Target, a DinB family protein from Chloroflexota: MERHDKLRKRLVTSHQAVLSVIETLDGVTAAELSANDGWSGKDLLAHLAASELGHCHVIRQLVADRPTLIADFDLDTFNNAEVAKRRRRSWEATIAEYRANRAATLALLDTITEADWEKAGPHPGGFDTTVEGVFRVIAIHEKRHLRDLNNALKKQ

Starting design, an 87-residue minibinder: MRRRDYTPRDIELARQLKEALDAGDEDRADSILLDPYRVSPPEALRVARALAPGGSDDPEAVVESIKNPESQARLRAVLAFLRSARR

Modelled complex:
Amino acid sequence: MERHDKLRKRLVTSHQAVLSVIETLDGVTAAELSANDGWSGKDLLAHLAASELGHCHVIRQLVADRPTLIADFDLDTFNNAEVAKRRRRSWEATIAEYRANRAATLALLDTITEADWEKAGPHPGGFDTTVEGVFRVIAIHEKRHLRDLNNALKKQ
Amino acid sequence: MRRRDYTPRDIELARQLKEALDAGDEDRADSILLDPYRVSPPEALRVARALAPGGSDDPEAVVESIKNPESQARLRAVLAFLRSARR
């Protein structure tokens, strides 16, 4: 329970931090903001939503003692494709997916048992990890991208 | 820590990082490790290596140098993330 409570707090805290910034943006501003190497602010939020689904998939595979990677997986190709698929969605739909995917992550967290935490395997990003590690990375990853958003907003 | 392997900036950032991590000050630690506009990912990794006495490429040696257990657990995840950080 202590580990569940700590990870829940981290996920909620980083989620609220991202929301507090993106809720100040309308769709035109989000699409025009240059946030990360050719990605708009809207693209970046789409990336966070898509990557969270990928992380939850990794968690489920680790829990089930199944492979986390497919042959010839390329993370950059995957990320660009997932953002491109989402680019025609509205800003509101992008926010809604981000929110829904966090709710699914928290629901998945509630299913994790004490026997699951240390189950280990490769992360698609090229490092070894555990179930606990992936939950931590979801929060770490979006906190890093929050700095991209804040930096882009300062430049406006 | 071997001075020849690290710049004065690396040493000062490592000192600040260790202080933050030992205190459990996550926001201050993240300002060093996760802000690419202040500290590039390669620089963040180099600063983190300097946390271990004499410097170390072994993530577990770096993590073990930090006193706070929750900071250890989080630093392990951050270092793994930074070594592969793309997006």

The site is rich in positive charge. Target Lys6, Arg10, Arg136, Lys143 and Arg147 face the binder's second and fifth helices and the loop after the second. Target Phe127 and Ile140 offer nonpolar surface, while target Asp37 and Asp76 meet the binder's C-terminal tail. All structures and outcomes here are computed, and none has been confirmed by experiment.

## Trial 1: Position 26 and the tail

E26L, A85G, R86L and R87W are made together. Binder Glu26 pairs with target Arg10 and Lys143, and Ala85 has no stable partner. Binder Arg86 pairs with target Asp76, and Arg87 with target Asp37 while resting on Trp39.

The substitutions are predicted to make binding far worse. No reliable pose emerges, plausibly because salt bridges are lost in separate parts of the interface.

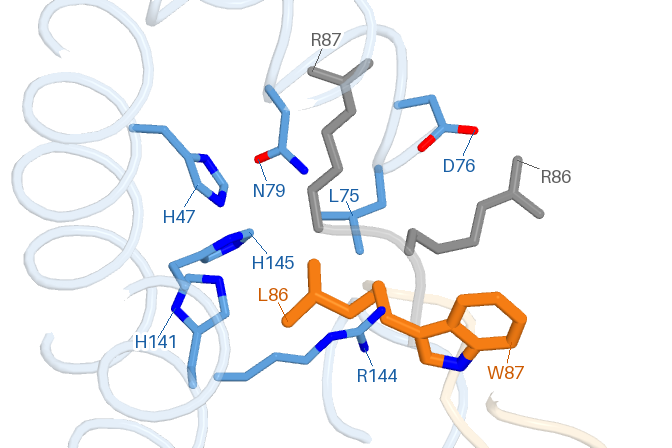
R87W and R86L are overlaid on the parent's pose near target His47, Asp76 and His141, with old side chains gray, new ones orange and target residues blue. The close-ups each come from a single predicted structure, whose polar contacts are dashed; the text follows the consensus of the predictions, so the two can differ.

## Trial 2: The second helix

E26R reverses the charge facing target Arg10 and Lys143, and L34F enlarges a side chain lying against target Ile140.

The pair seems to hurt modelled binding severely. The binder cannot be placed with confidence; repulsion and crowding are both possible causes.

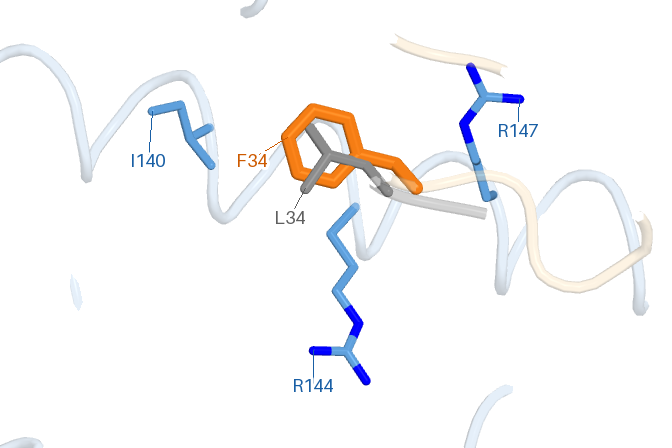
L34F is overlaid on the parent's pose beside target Ile140, Arg144 and Arg147.

## Trial 3: Four leucines

D30L and E70L replace acids paired with target Lys143 and with target Lys6, Arg10 and Arg136, respectively. Y37L replaces a hydrogen-bond partner of target Asp148, and F81L a ring set against target Ile140, His141 and Arg144.

With these leucines, the binder is expected to hold the target far less firmly. Its pose is uncertain. Leucine probably cannot stand in for so much charged and aromatic chemistry.

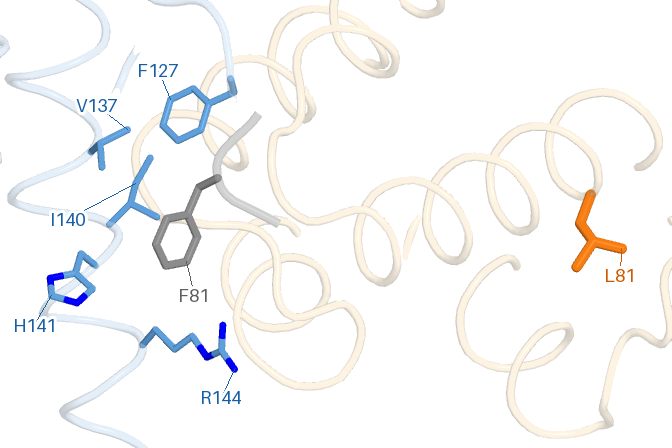
F81L is shown on the parent's pose among target Phe127, Ile140, His141 and Arg144.

## Trial 4: The third and fourth helices

P41G alters a third-helix proline that grazes target Arg144, and V63T a fourth-helix valine with no regular target contact.

The binder bearing both is predicted to stick far worse than the parent. No dependable pose results. Contacts do not explain this, although the binder's own fold may be disturbed.

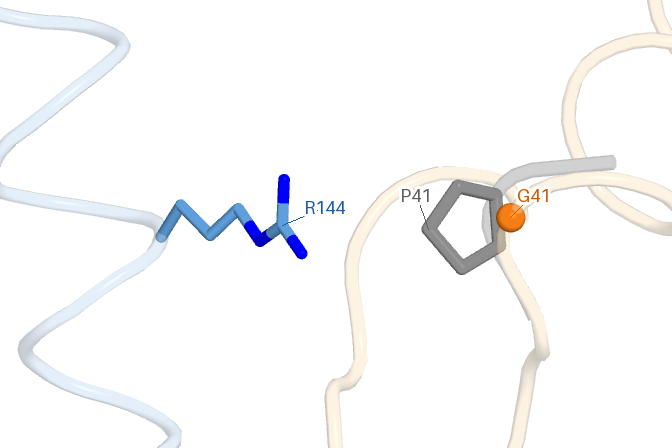
P41G is overlaid on the parent's pose near target Arg144.

## Trial 5: Tyrosines in the tail

R86Y and R87Y replace the arginines paired with target Asp76 and Asp37.

Against the parent, predicted affinity falls sharply, and the pose is unresolved. With only the tail altered, the result suggests that at least one arginine is needed opposite these acids.

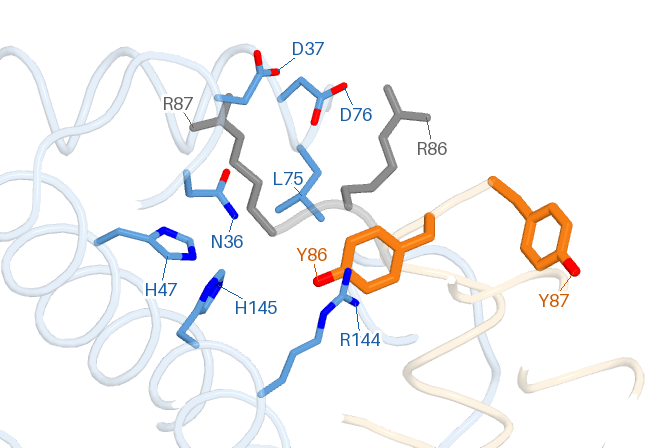
R87Y and R86Y are shown on the parent's pose near target Asp37, His47 and Asp76.

## Trial 6: Loop and fifth helix

This trial combines Y37L, R38E, E70D and R74E. In the binder's loop, Tyr37 touches target Asp148 and Asn151, while Arg38 has no stable partner. Binder Glu70 pairs with target Lys6, Arg10 and Arg136. Binder Arg74 rests on target Ile140, close to the like charges of Arg10 and Lys143.

The set is predicted to make binding better, and it becomes the parent. Binder Glu74 still meets target Ile140 and forms salt bridges with target Arg10 and Arg136, which also pair with binder Asp70. Binder Leu37 only brushes target Asn151. Turning repulsion into attraction at position 74 is the likely benefit, though it is not isolated.

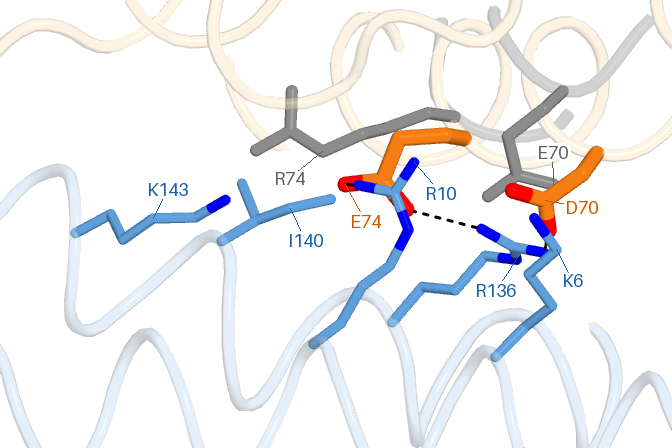
R74E and E70D appear with target Lys6, Arg10, Arg136 and Ile140.

## Trial 7: Three acids and an alanine

E26D, D30N, E74K and A77P come together. Binder Glu26 pairs with target Arg10, Asp30 with target Lys143, and Glu74 with target Arg10 and Arg136. Binder Ala77 lies against target Arg136.

The combination seems to hurt computed binding greatly. The pose shifts, binder Asn30 lacks the former salt bridge, and Lys74 sits near the positive target Arg136. Repulsion probably contributes, and proline may distort the fifth helix.

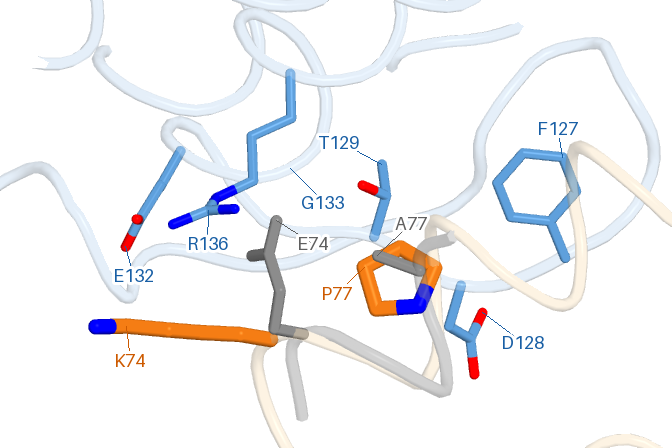
E74K and A77P appear near target Thr129 and Arg136, with the parent overlaid on the new pose.

## Trial 8: Positions 26, 30, 37 and 74

E26D, D30R and E74Q alter the same acids facing target Arg10, Lys143 and Arg136. L37Q replaces a leucine that skims target Asn151.

With these, the modelled binder holds the target far less firmly. Binder Asp26 has no lasting contact, Arg30 approaches target Arg10, and Gln37 touches target Leu146. Binder Gln74 hydrogen-bonds to target Arg10 and Arg136, but this apparently cannot make up for the less favorable charges.

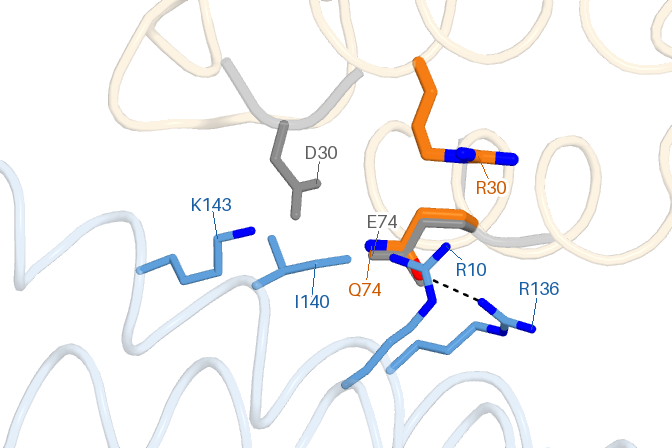
E74Q and D30R appear with target Arg10, Arg136 and Lys143.

## Trial 9: Positions 34 and 40

L34W enlarges a leucine that rests on target Lys143 in this parent, and S40E replaces a loop serine in slight contact with target Arg147.

This binder is expected to stick far worse than the parent, and it finds no convincing pose. Together with L34F, this hints at limited room at position 34, though neither ring is tried alone.

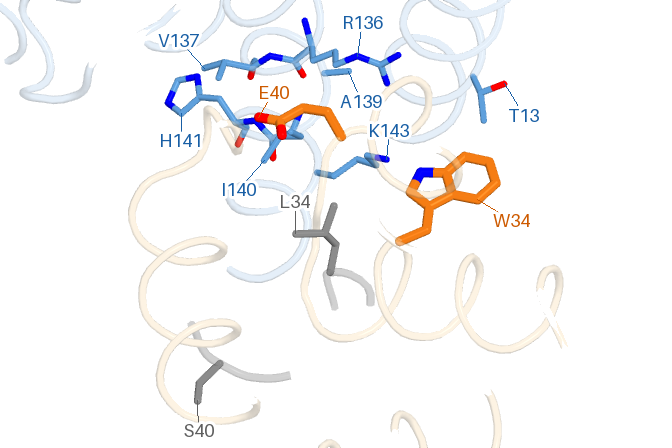
L34W and S40E are overlaid on the parent's pose near target Ile140 and Lys143.

## Trial 10: Positions 34, 36, 84 and 85

The substitutions are L34R, P36E, S84L and A85Y. Binder Leu34 meets target Lys143, Pro36 meets target Leu146 and Arg147, and Ser84 meets target Phe127. Binder Ala85 grazes target Gly125 and Arg144.

Relative to the parent, computed affinity drops steeply. The pose is undetermined. Arginine may be repelled by the basic surface, and the larger residues near the tail may not fit.

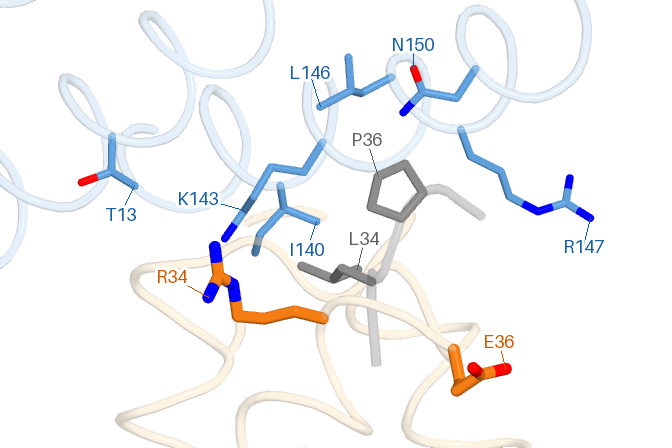
P36E and L34R are shown on the parent's pose near target Lys143, Leu146 and Arg147.

## Trial 11: Positions 41 and 84

P41Q replaces the proline bordering target Arg144, and S84E the serine against target Phe127.

The pair is predicted to make binding far worse, with no trustworthy pose. A charge beside an aromatic ring may be costly, or the proline may support the binder's shape.

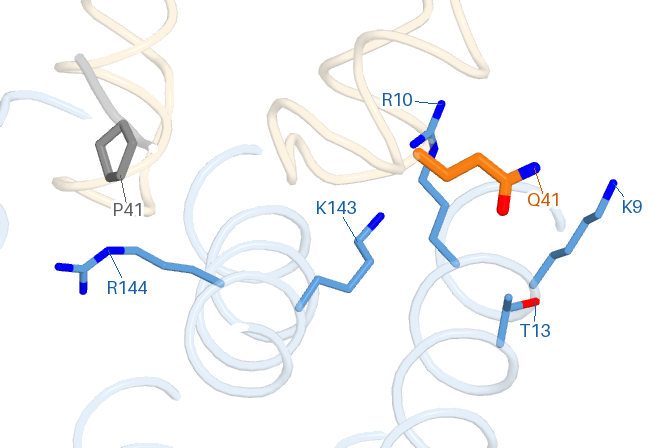
P41Q is overlaid on the parent's pose, with target Arg10, Lys143 and Arg144.

## Trial 12: Along the fifth helix

D70E and E74W alter acids paired with target Arg10 and Arg136. A73W and A77D replace alanines lying against target Arg136.

The set seems to hurt predicted binding. Binder Asp77 gains a salt bridge to target Arg136, but Glu70 and Trp74 form none, and Trp73 hardly reaches that arginine. Binder Val78 also leaves target Ile140, suggesting that the bulky rings prevent close approach.

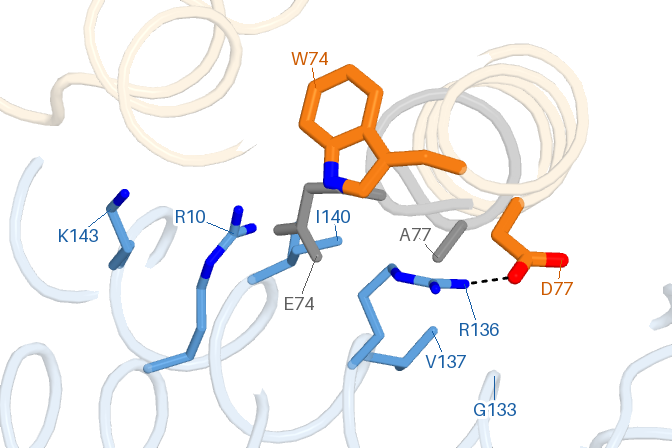
E74W and A77D appear with target Arg10, Arg136 and Ile140.

## Trial 13: Positions 70 and 85

D70L removes an acid paired with target Arg10 and Arg136, and A85G trims the alanine near target Gly125 and Arg144.

With both, the binder is predicted to hold far less firmly. It adopts a different pose, where neither new residue keeps a target contact. The lost charge is a likely cause, although glycine may also loosen the tail.

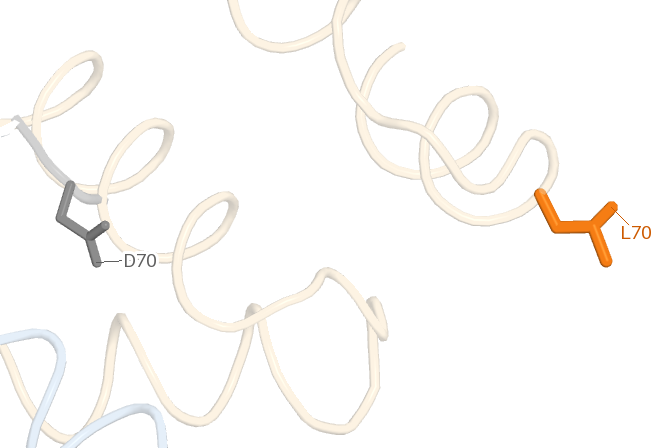
D70L is shown with the parent overlaid on the new pose and no target residue near enough to draw.

## Trial 14: Positions 31 and 37

S31D alters a second-helix serine with no stable target partner. L37Y returns tyrosine to the loop, where leucine only brushes target Asn151.

The binder bearing both is predicted to stick better than the parent, and replaces it. Binder Asp31 pairs with target Arg147, as Asp35 now does again. Binder Tyr37 lies against target Arg147, Asp148 and Asn151 and hydrogen-bonds to Asp148. Either substitution, or both, may help secure this edge of the site.

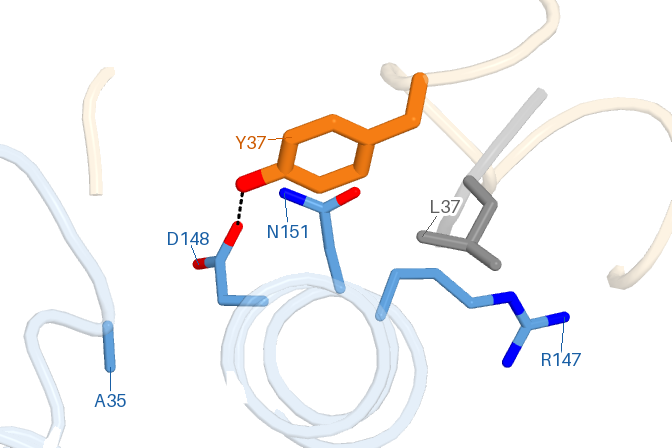
L37Y appears beside target Arg147, Asp148 and Asn151, with the earlier binder overlaid on the new pose.

## Trial 15: Positions 26, 31, 73 and 87

This trial combines E26N, D31E, A73S and R87M. Binder Glu26 pairs with target Lys6, Arg10 and Arg136, and Asp31 with target Arg147. Binder Ala73 touches target Arg136, and Arg87 engages target Asn36, Asp37 and Trp39.

With the parent as baseline, predicted affinity is lower. Binder Asn26 and Glu31 make only glancing contacts, while Ser73 stays on target Arg136. Binder Met87 keeps the backbone hydrogen bonds to target His47, His141 and His145 but loses Asp37. The missing salt bridges probably account for the decline.

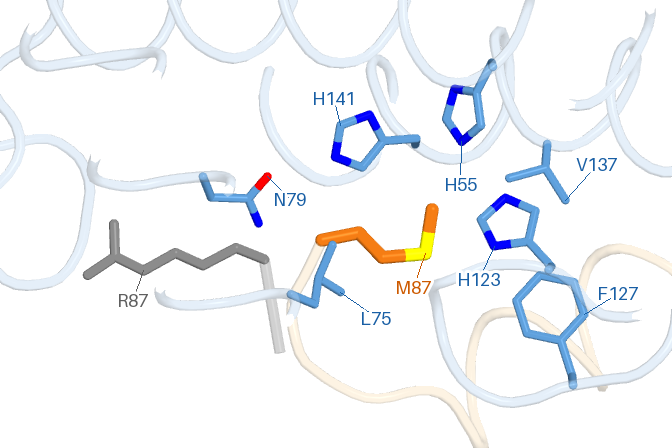
R87M appears with target His123, Phe127 and His141.

## The resulting design

The best design comes from trial 14 and carries S31D, R38E, E70D and R74E. It has a confidently modelled interface and is predicted to bind far better than the start.

Final sequence: MRRRDYTPRDIELARQLKEALDAGDEDRADDILLDPYEVSPPEALRVARALAPGGSDDPEAVVESIKNPDSQAELRAVLAFLRSARR

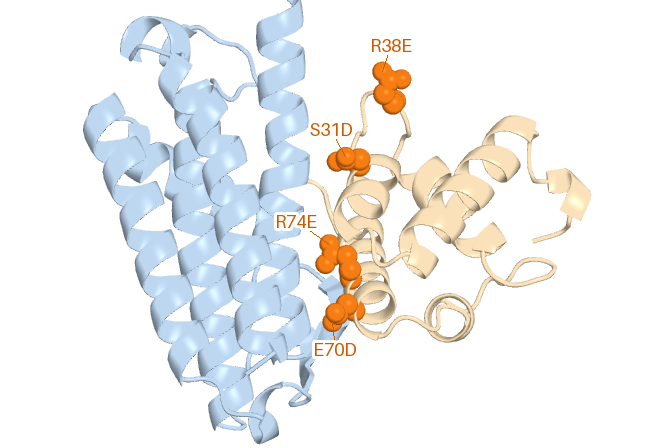
The whole final complex shows the target in pale blue and the binder in pale orange, with side chains that differ from the start as orange spheres.

The predictions favor an acidic binder face against the target's basic helices. Binder Glu26, Asp27, Asp30, Asp70 and Glu74 meet the cluster of target Lys6, Arg10, Arg136 and Lys143, while binder Asp31 and Asp35 meet target Arg147. The tail calls for the opposite charge, with binder Arg86 and Arg87 facing target Asp76 and Asp37.

The favored packing places binder Leu34, Val78 and Phe81 on target Ile140, small residues at binder positions 73 and 77 against target Arg136, and binder Tyr37 within hydrogen-bonding reach of target Asp148. The predictions disfavor positive charge facing the basic cluster, neutral replacements for the paired charges, bulky residues at close contacts, and loss of binder Pro41. Because every trial combines substitutions, each preference for a single position remains an inference.